User: A tryptophan on a loop of N(4)-acetylcytidine amidohydrolase marks the site for this helical minibinder.

Target: MLTEITFFERFEHDILMGKKTITLRNEAESHVIPGQILPVSTFETHRWFCDIQVLEVTPITLSGLTTLHAQQENMTLAELRLVIAEIYPDLEQLYMIRFKVLTK

Starting binder: QPLAARSLSAAALAAYERESRRLLRQLRAVRRSGDDSRAARRRKRRLERKLRKLNEYYAIYFLDKQ

In silico complex, binder last:
């Protein structure tokens, strides 16, 4: 079970503003449960910037992505598919983690 | 008695949230101190163990409630 999660620094603002409300992860980074609290740090510098609470964990396929998932990622569906293919080439099975930012 | 059961479940969730946030604040303080003493390392390991056990207990409790 994960004890922390990281994001690239470019996503920090969108997360804090509630514009990015999901993350798509491979199986290895999907071991969380609804209600779990995770500290969130930047990937580049390991700087903590918030805590999140997991709301939902749902298996999803790359081909099954929708415009709703893209909206929750704060991008277009075409952009989302390109980003996932870049990060996870040849990966079809993903896990959607929906979350909320906890107040300080 | 659905309301009473939900109240107990809500209280348990609130307790988990409170304790998880408390342990995380303490762990961050130790990590940021830069103190590399044996005592600081023991405190860090103790906090990490407590957080791991809290999360494992919550996972078991959550599954029993599903």

How do they meet?

Advisor: All structures and binding effects here are predictions, and experiments might show otherwise. The binder's first helix crosses target Ile37, Pro39 and Asp51 to reach that tryptophan, Trp48. Its second helix covers target Ile33 through Gly35.

User: What comes of giving the binder alanine in place of Ser20, proline in place of Leu24 and valine in place of Arg28?

Advisor: Ser20 rests on target Ile37, Leu24 on Pro39, and Arg28 on Trp48 while pairing with Asp51. The design ranks lower than the start, with no reliable placement. Proline probably distorts the helix, and valine cannot form a salt bridge.

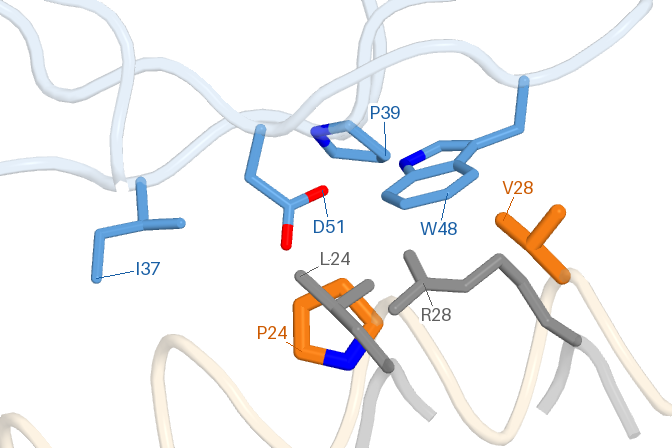
Pro24 and Val28 overlaid on the earlier pose near target Pro39 and Trp48, with old side chains gray, new ones orange and target residues blue. The close-ups each come from a single predicted structure, whose polar contacts are dashed; the discussion ignores those that don't recur across predictions.

User: And asparagine in place of Ser20, valine in place of Arg21 and tyrosine in place of Phe62?

Advisor: Ser20 and Arg21 share target Ile37, and Phe62 covers Ile33 and Pro34. Arg21 also reaches target Leu102, Asp51 and the Thr103 backbone. This is a predicted loss. The pose is uncertain, but valine seems too short to replace arginine.

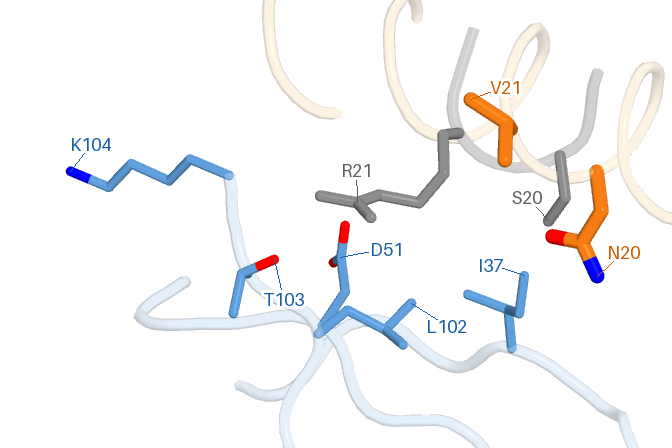
Val21 and Asn20 near target Ile37 and Asp51.

User: What about alanine in place of Leu24, arginine in place of Tyr58 and threonine in place of Ala59?

Advisor: Leu24 meets target Pro39, and Ala59 grazes Met1 and Ile33. Tyr58 lies against target Ile33 and Gly35, hydrogen-bonding to the Pro34 backbone. The edits are predicted to diminish binding, leaving no clear pose, perhaps because both helices lose nonpolar packing.

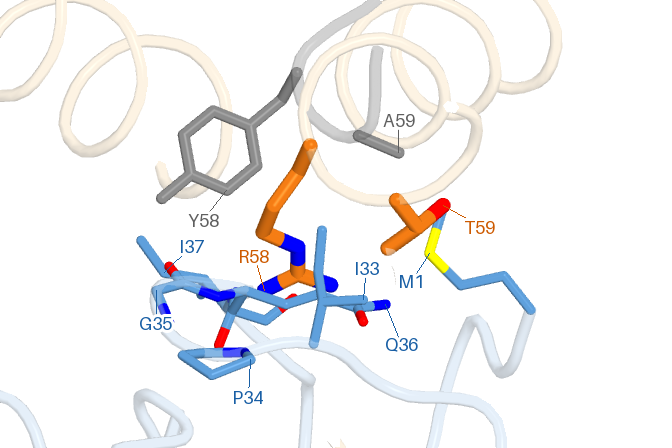
Arg58 and Thr59 overlaid near target Met1 and Ile33.

User: Proline in place of Ser20, aspartate in place of Leu24 and histidine in place of Tyr58?

Advisor: The originals touch target Ile37, Pro39 and the Ile33 region, respectively. Replacing them is predicted to be damaging. New contacts are unresolved, though a mid-helix proline and a charge facing nonpolar surface are plausible causes.

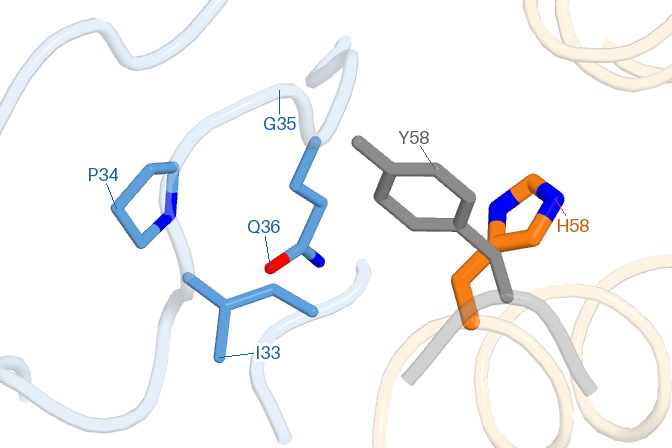
His58 overlaid near target Ile33 and Pro34.

User: Leucine in place of Arg21, tryptophan in place of Asn55 and glutamate in place of Phe62?

Advisor: Arg21 pairs with target Asp51, Asn55 brushes Met1, and Phe62 covers Ile33 and Pro34. This design ranks lower and lacks a dependable pose. Losing both a salt bridge and aromatic packing may explain it.

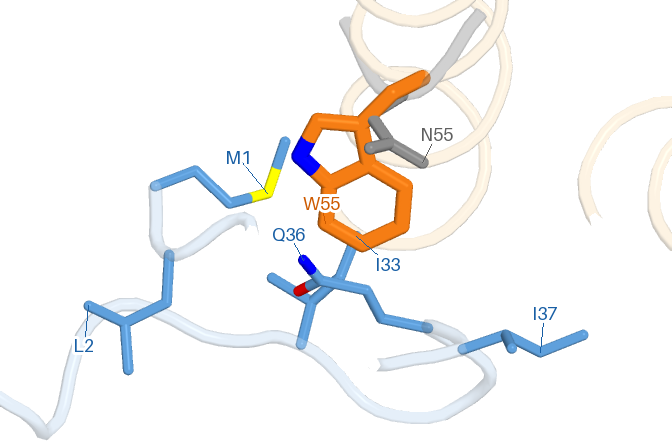
Trp55 overlaid near target Met1 and Ile33.

User: How about aspartate in place of Ser20, tyrosine in place of Arg28 and tyrosine in place of Asn55?

Advisor: Ser20 contacts target Ile37, Arg28 holds Trp48 and Asp51, and Asn55 skims Met1. A predicted loss follows, with the placement unclear. Adding an acid while removing arginine probably suits the surface around target Asp51 poorly.

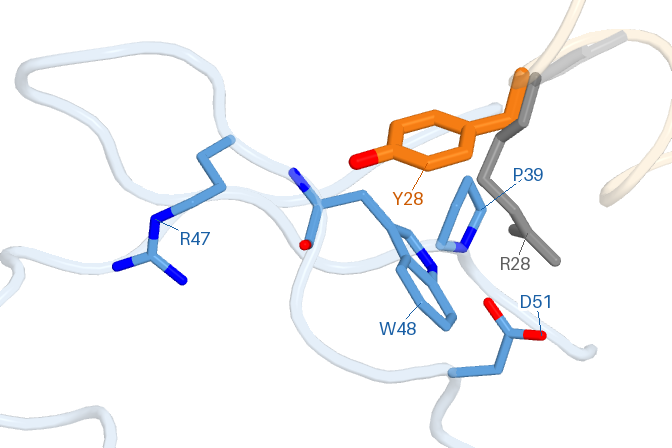
Tyr28 overlaid near target Trp48 and Asp51.

User: Methionine in place of Asn55 and histidine in place of Glu56?

Advisor: Both second-helix residues only graze target Met1. The pair of edits is predicted to diminish binding. No trustworthy pose emerges, and such faint contacts don't explain why.

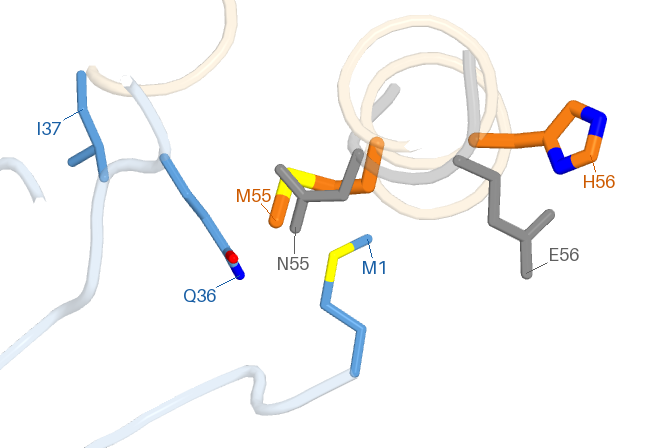
Met55 and His56 overlaid near target Met1.

User: Proline in place of Ala10 and asparagine in place of Arg28?

Advisor: Ala10 has no lasting contact, whereas Arg28 engages target Trp48 and Asp51. The design ranks lower, its position unsettled. Asparagine lacks arginine's reach and charge, making it the likelier cause.

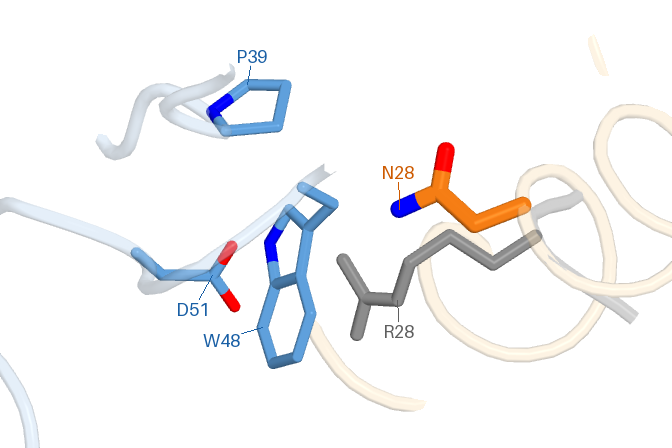
Asn28 overlaid near target Trp48 and Asp51.

User: Isoleucine in place of Leu8 and alanine in place of Asn55?

Advisor: Leu8, in a loop, has no regular partner, and Asn55 brushes target Met1. The result is a predicted loss without a clear pose, which these contacts leave unexplained.

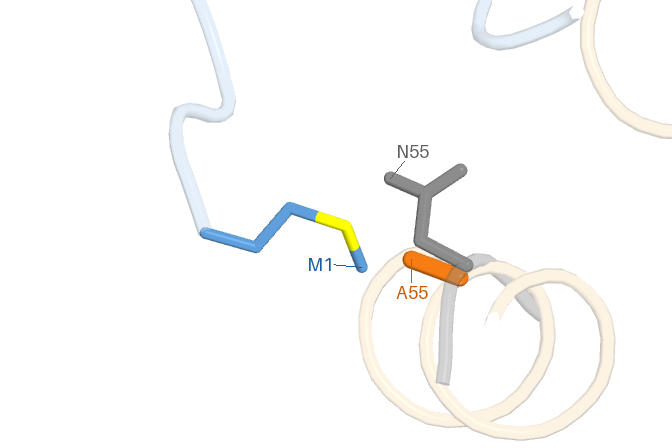
Ala55 overlaid near target Met1.

User: What of serine in place of Ala4, phenylalanine in place of Ser20 and phenylalanine in place of Gln66?

Advisor: Ala4 and Gln66 lie in terminal loops without steady contacts, while Ser20 meets target Ile37. The combination is predicted to be damaging. Its geometry is uncertain, but a ring at position 20 could crowd the interface.

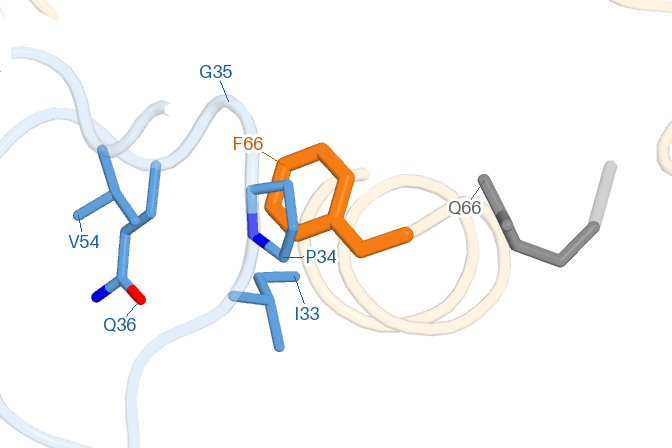
Phe66 overlaid near target Pro34 and Gly35.

User: Lysine in place of Arg21, leucine in place of Glu56 and proline in place of Leu63?

Advisor: Arg21 links target Asp51 and Thr103, Glu56 skims Met1, and Leu63 has no stable contact. This ranks lower, with no convincing placement. Lysine keeps the charge but may miss arginine's hydrogen bonds, and proline could fray the second helix.

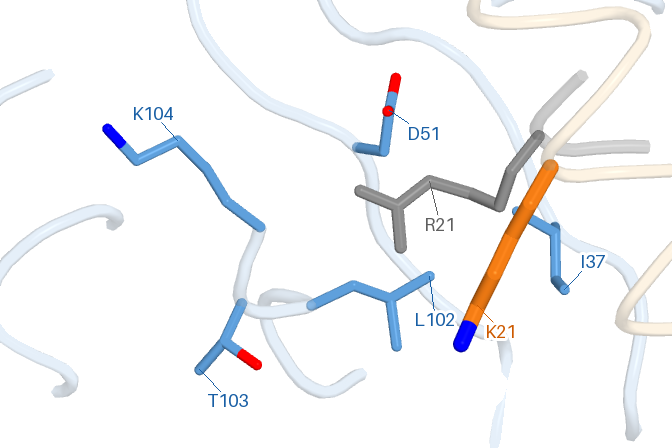
Lys21 near target Asp51 and Thr103.

User: Arginine in place of Leu13, glutamate in place of Arg21 and lysine in place of Glu56?

Advisor: Leu13 grazes target Gln53, Arg21 pairs with Asp51, and Glu56 brushes Met1. These edits are predicted to diminish binding. The pose is unresolved, though glutamate would plausibly repel target Asp51.

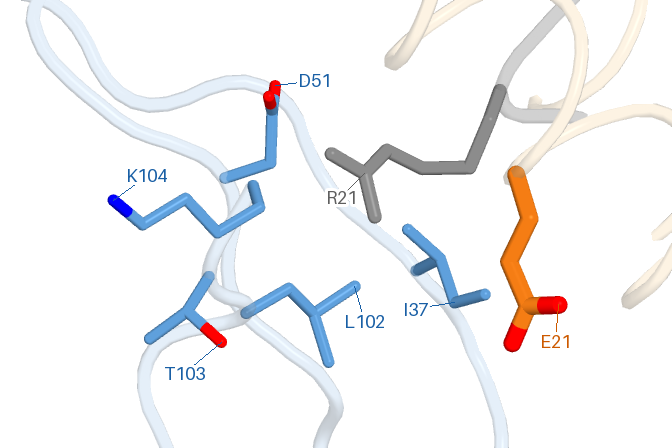
Glu21 near target Asp51 and Leu102.

User: Histidine in place of Glu17, tyrosine in place of Arg21 and threonine in place of Arg28?

Advisor: Glu17 touches target Ile37 and hydrogen-bonds to Gln53, and both arginines pair with Asp51. It is a predicted loss with no reliable arrangement, probably reflecting the removal of those salt bridges.

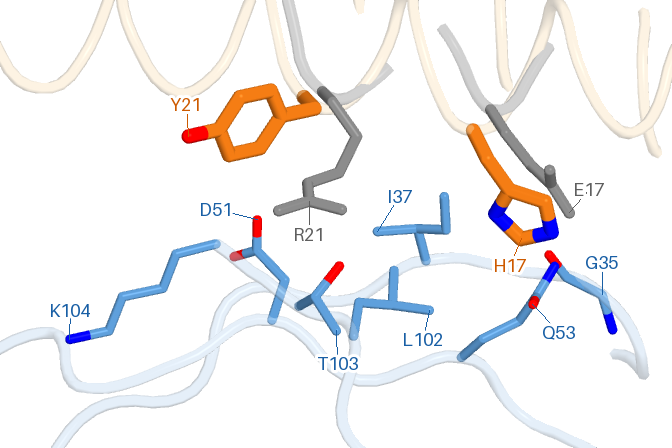
Tyr21 and His17 overlaid near target Asp51 and Gln53.

User: Tyrosine in place of Leu13, phenylalanine in place of Tyr16 and lysine in place of Glu17?

Advisor: Leu13 skims target Gln53, Glu17 hydrogen-bonds to it, and Tyr16 bonds to the target's Ile37 backbone. The design ranks lower and cannot be placed with certainty. Phenylalanine lacks the hydroxyl and lysine cannot accept a hydrogen bond, so either could contribute.

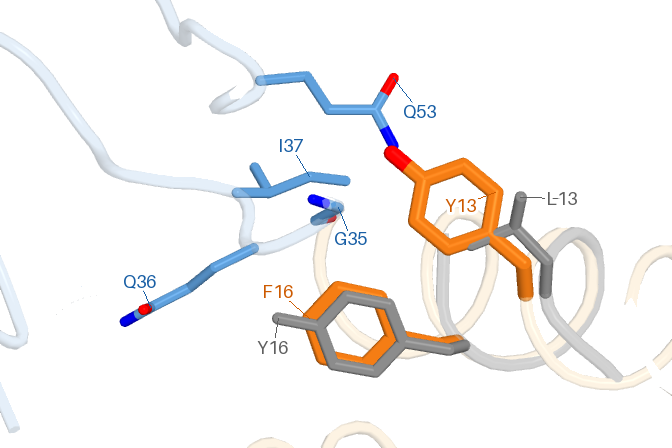
Tyr13 and Phe16 overlaid near target Ile37 and Gln53.

User: Alanine in place of Asn55 and aspartate in place of Glu56?

Advisor: Each lightly touches target Met1. The edits are predicted to be damaging, so the start remains the best design so far. No firm pose offers an explanation, although aspartate generally suits helices less than glutamate does.

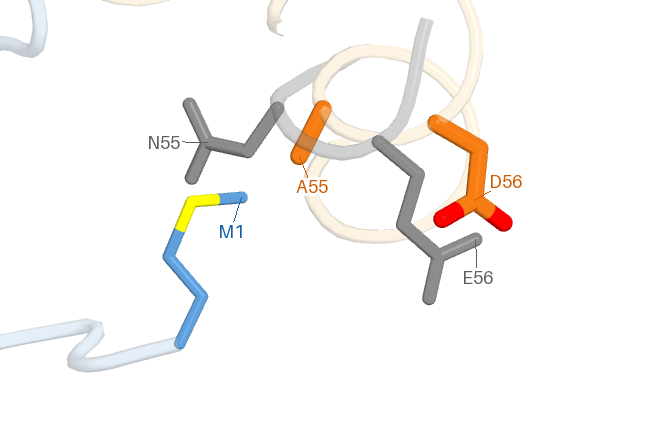
Ala55 and Asp56 overlaid near target Met1.

User: Phenylalanine in place of Leu3 and proline in place of Arg32?

Advisor: Neither Leu3, in the opening loop, nor Arg32, late in the first helix, contacts the target consistently. This brings a large predicted gain and becomes the best design so far, carrying both edits forward. The new residues also lack steady contacts, so the cause is unclear and neither earns sole credit.

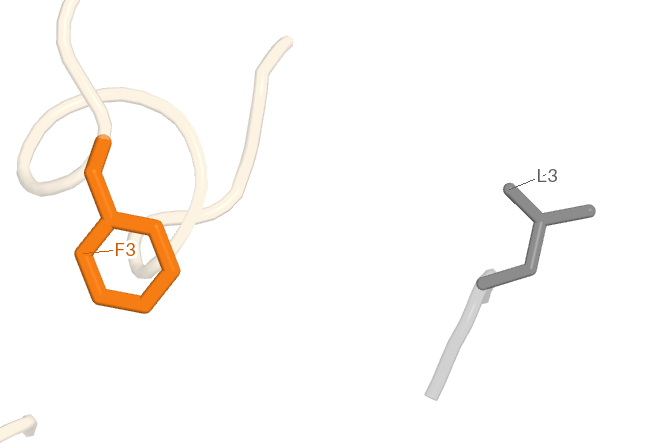
Phe3, with the old binder overlaid on the new pose and no target residue close enough to draw.

User: From there, methionine in place of Asn55, serine in place of Ala59 and isoleucine in place of Phe62?

Advisor: Asn55 and Ala59 now rest against target Met1, and Phe62 against Ile33 and Pro34. The design ranks far lower and is dropped. The binder sits differently: Met55 meets target Leu24 and Leu94, Ser59 hydrogen-bonds to target Lys20 and the Ile22 backbone, and Ile62 touches target His69. The original second-helix packing may help hold the earlier orientation.

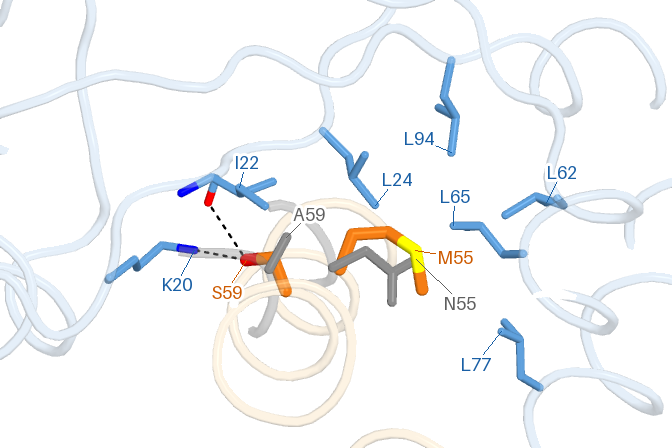
Met55 and Ser59 near target Lys20, Ile22 and Leu94, with the old binder overlaid on the new pose.

User: Isoleucine in place of Leu8, proline in place of Ala10 and arginine in place of Pro32?

Advisor: None of the outgoing residues has a lasting target contact. Together the edits are predicted to boost binding, making this the best design so far. Their replacements have no steady partners either, so contacts don't explain it. Proline may fit better near the first helix's beginning than near its end.

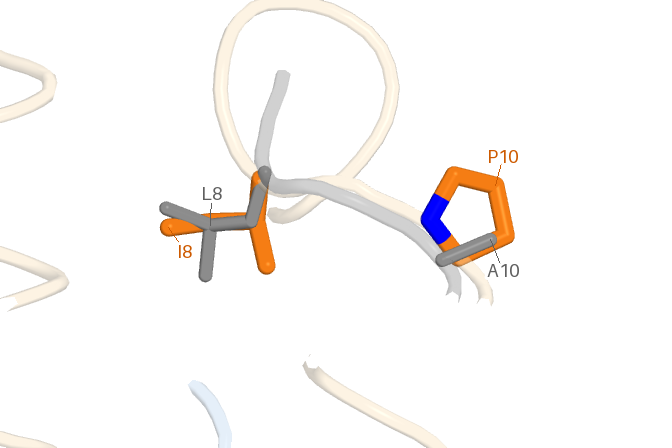
Ile8 and Pro10, with no target residue close enough to draw.

User: On that design, phenylalanine in place of Ser20 and isoleucine in place of Leu24?

Advisor: Ser20 sits against target Ile37, and Leu24 against Pro39. The predicted loss is large, and neither edit is kept. With no dependable pose, crowding by the ring and a poorer fit of beta-branched isoleucine are only possibilities.

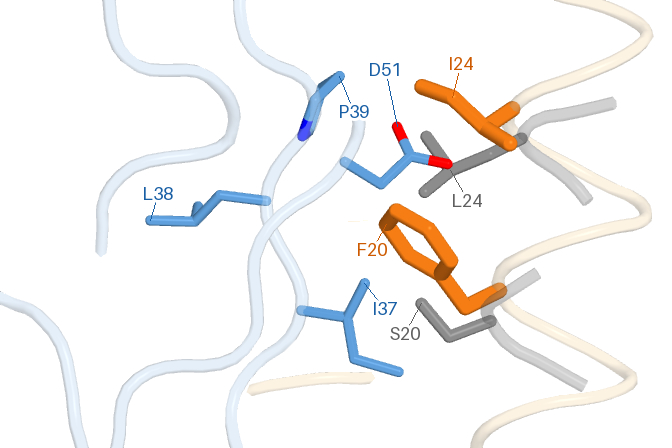
Phe20 and Ile24 near target Ile37 and Pro39.

User: Which design ranks highest overall?

Advisor: The one carrying Phe3, Ile8 and Pro10, with Arg32 restored, ranks far higher than the start: QPFAARSISPAALAAYERESRRLLRQLRAVRRSGDDSRAARRRKRRLERKLRKLNEYYAIYFLDKQ

Its interface is confidently modelled, and here Phe3 lies against target Pro34, Gly35 and Leu55.

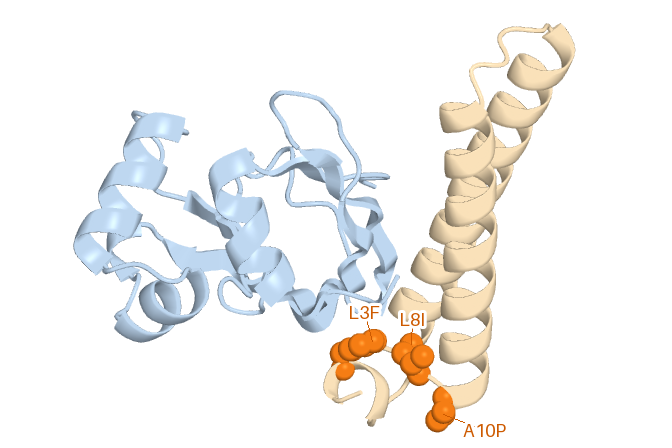
The final complex, with the target pale blue, the binder pale orange and side chains differing from the start as orange spheres.

User: What does this target want from a binder?

Advisor: The predictions favor long, positive Arg21 and Arg28 around target Asp51, with Arg28 also against Trp48. Tyr16 and Glu17 supply hydrogen bonds to the target's Ile37 backbone and Gln53, while small Ser20 and nonpolar Leu24 fit over target Ile37 and Pro39. Aromatic Phe3, Tyr58 and Phe62 cover the patch around target Pro34, and compact Asn55 and Ala59 meet target Met1.

They disfavor replacing those arginines, adding bulk at binder position 20, putting proline mid-helix or setting charges against the nonpolar patches. Because the edits come in groups, each single-position preference remains an inference.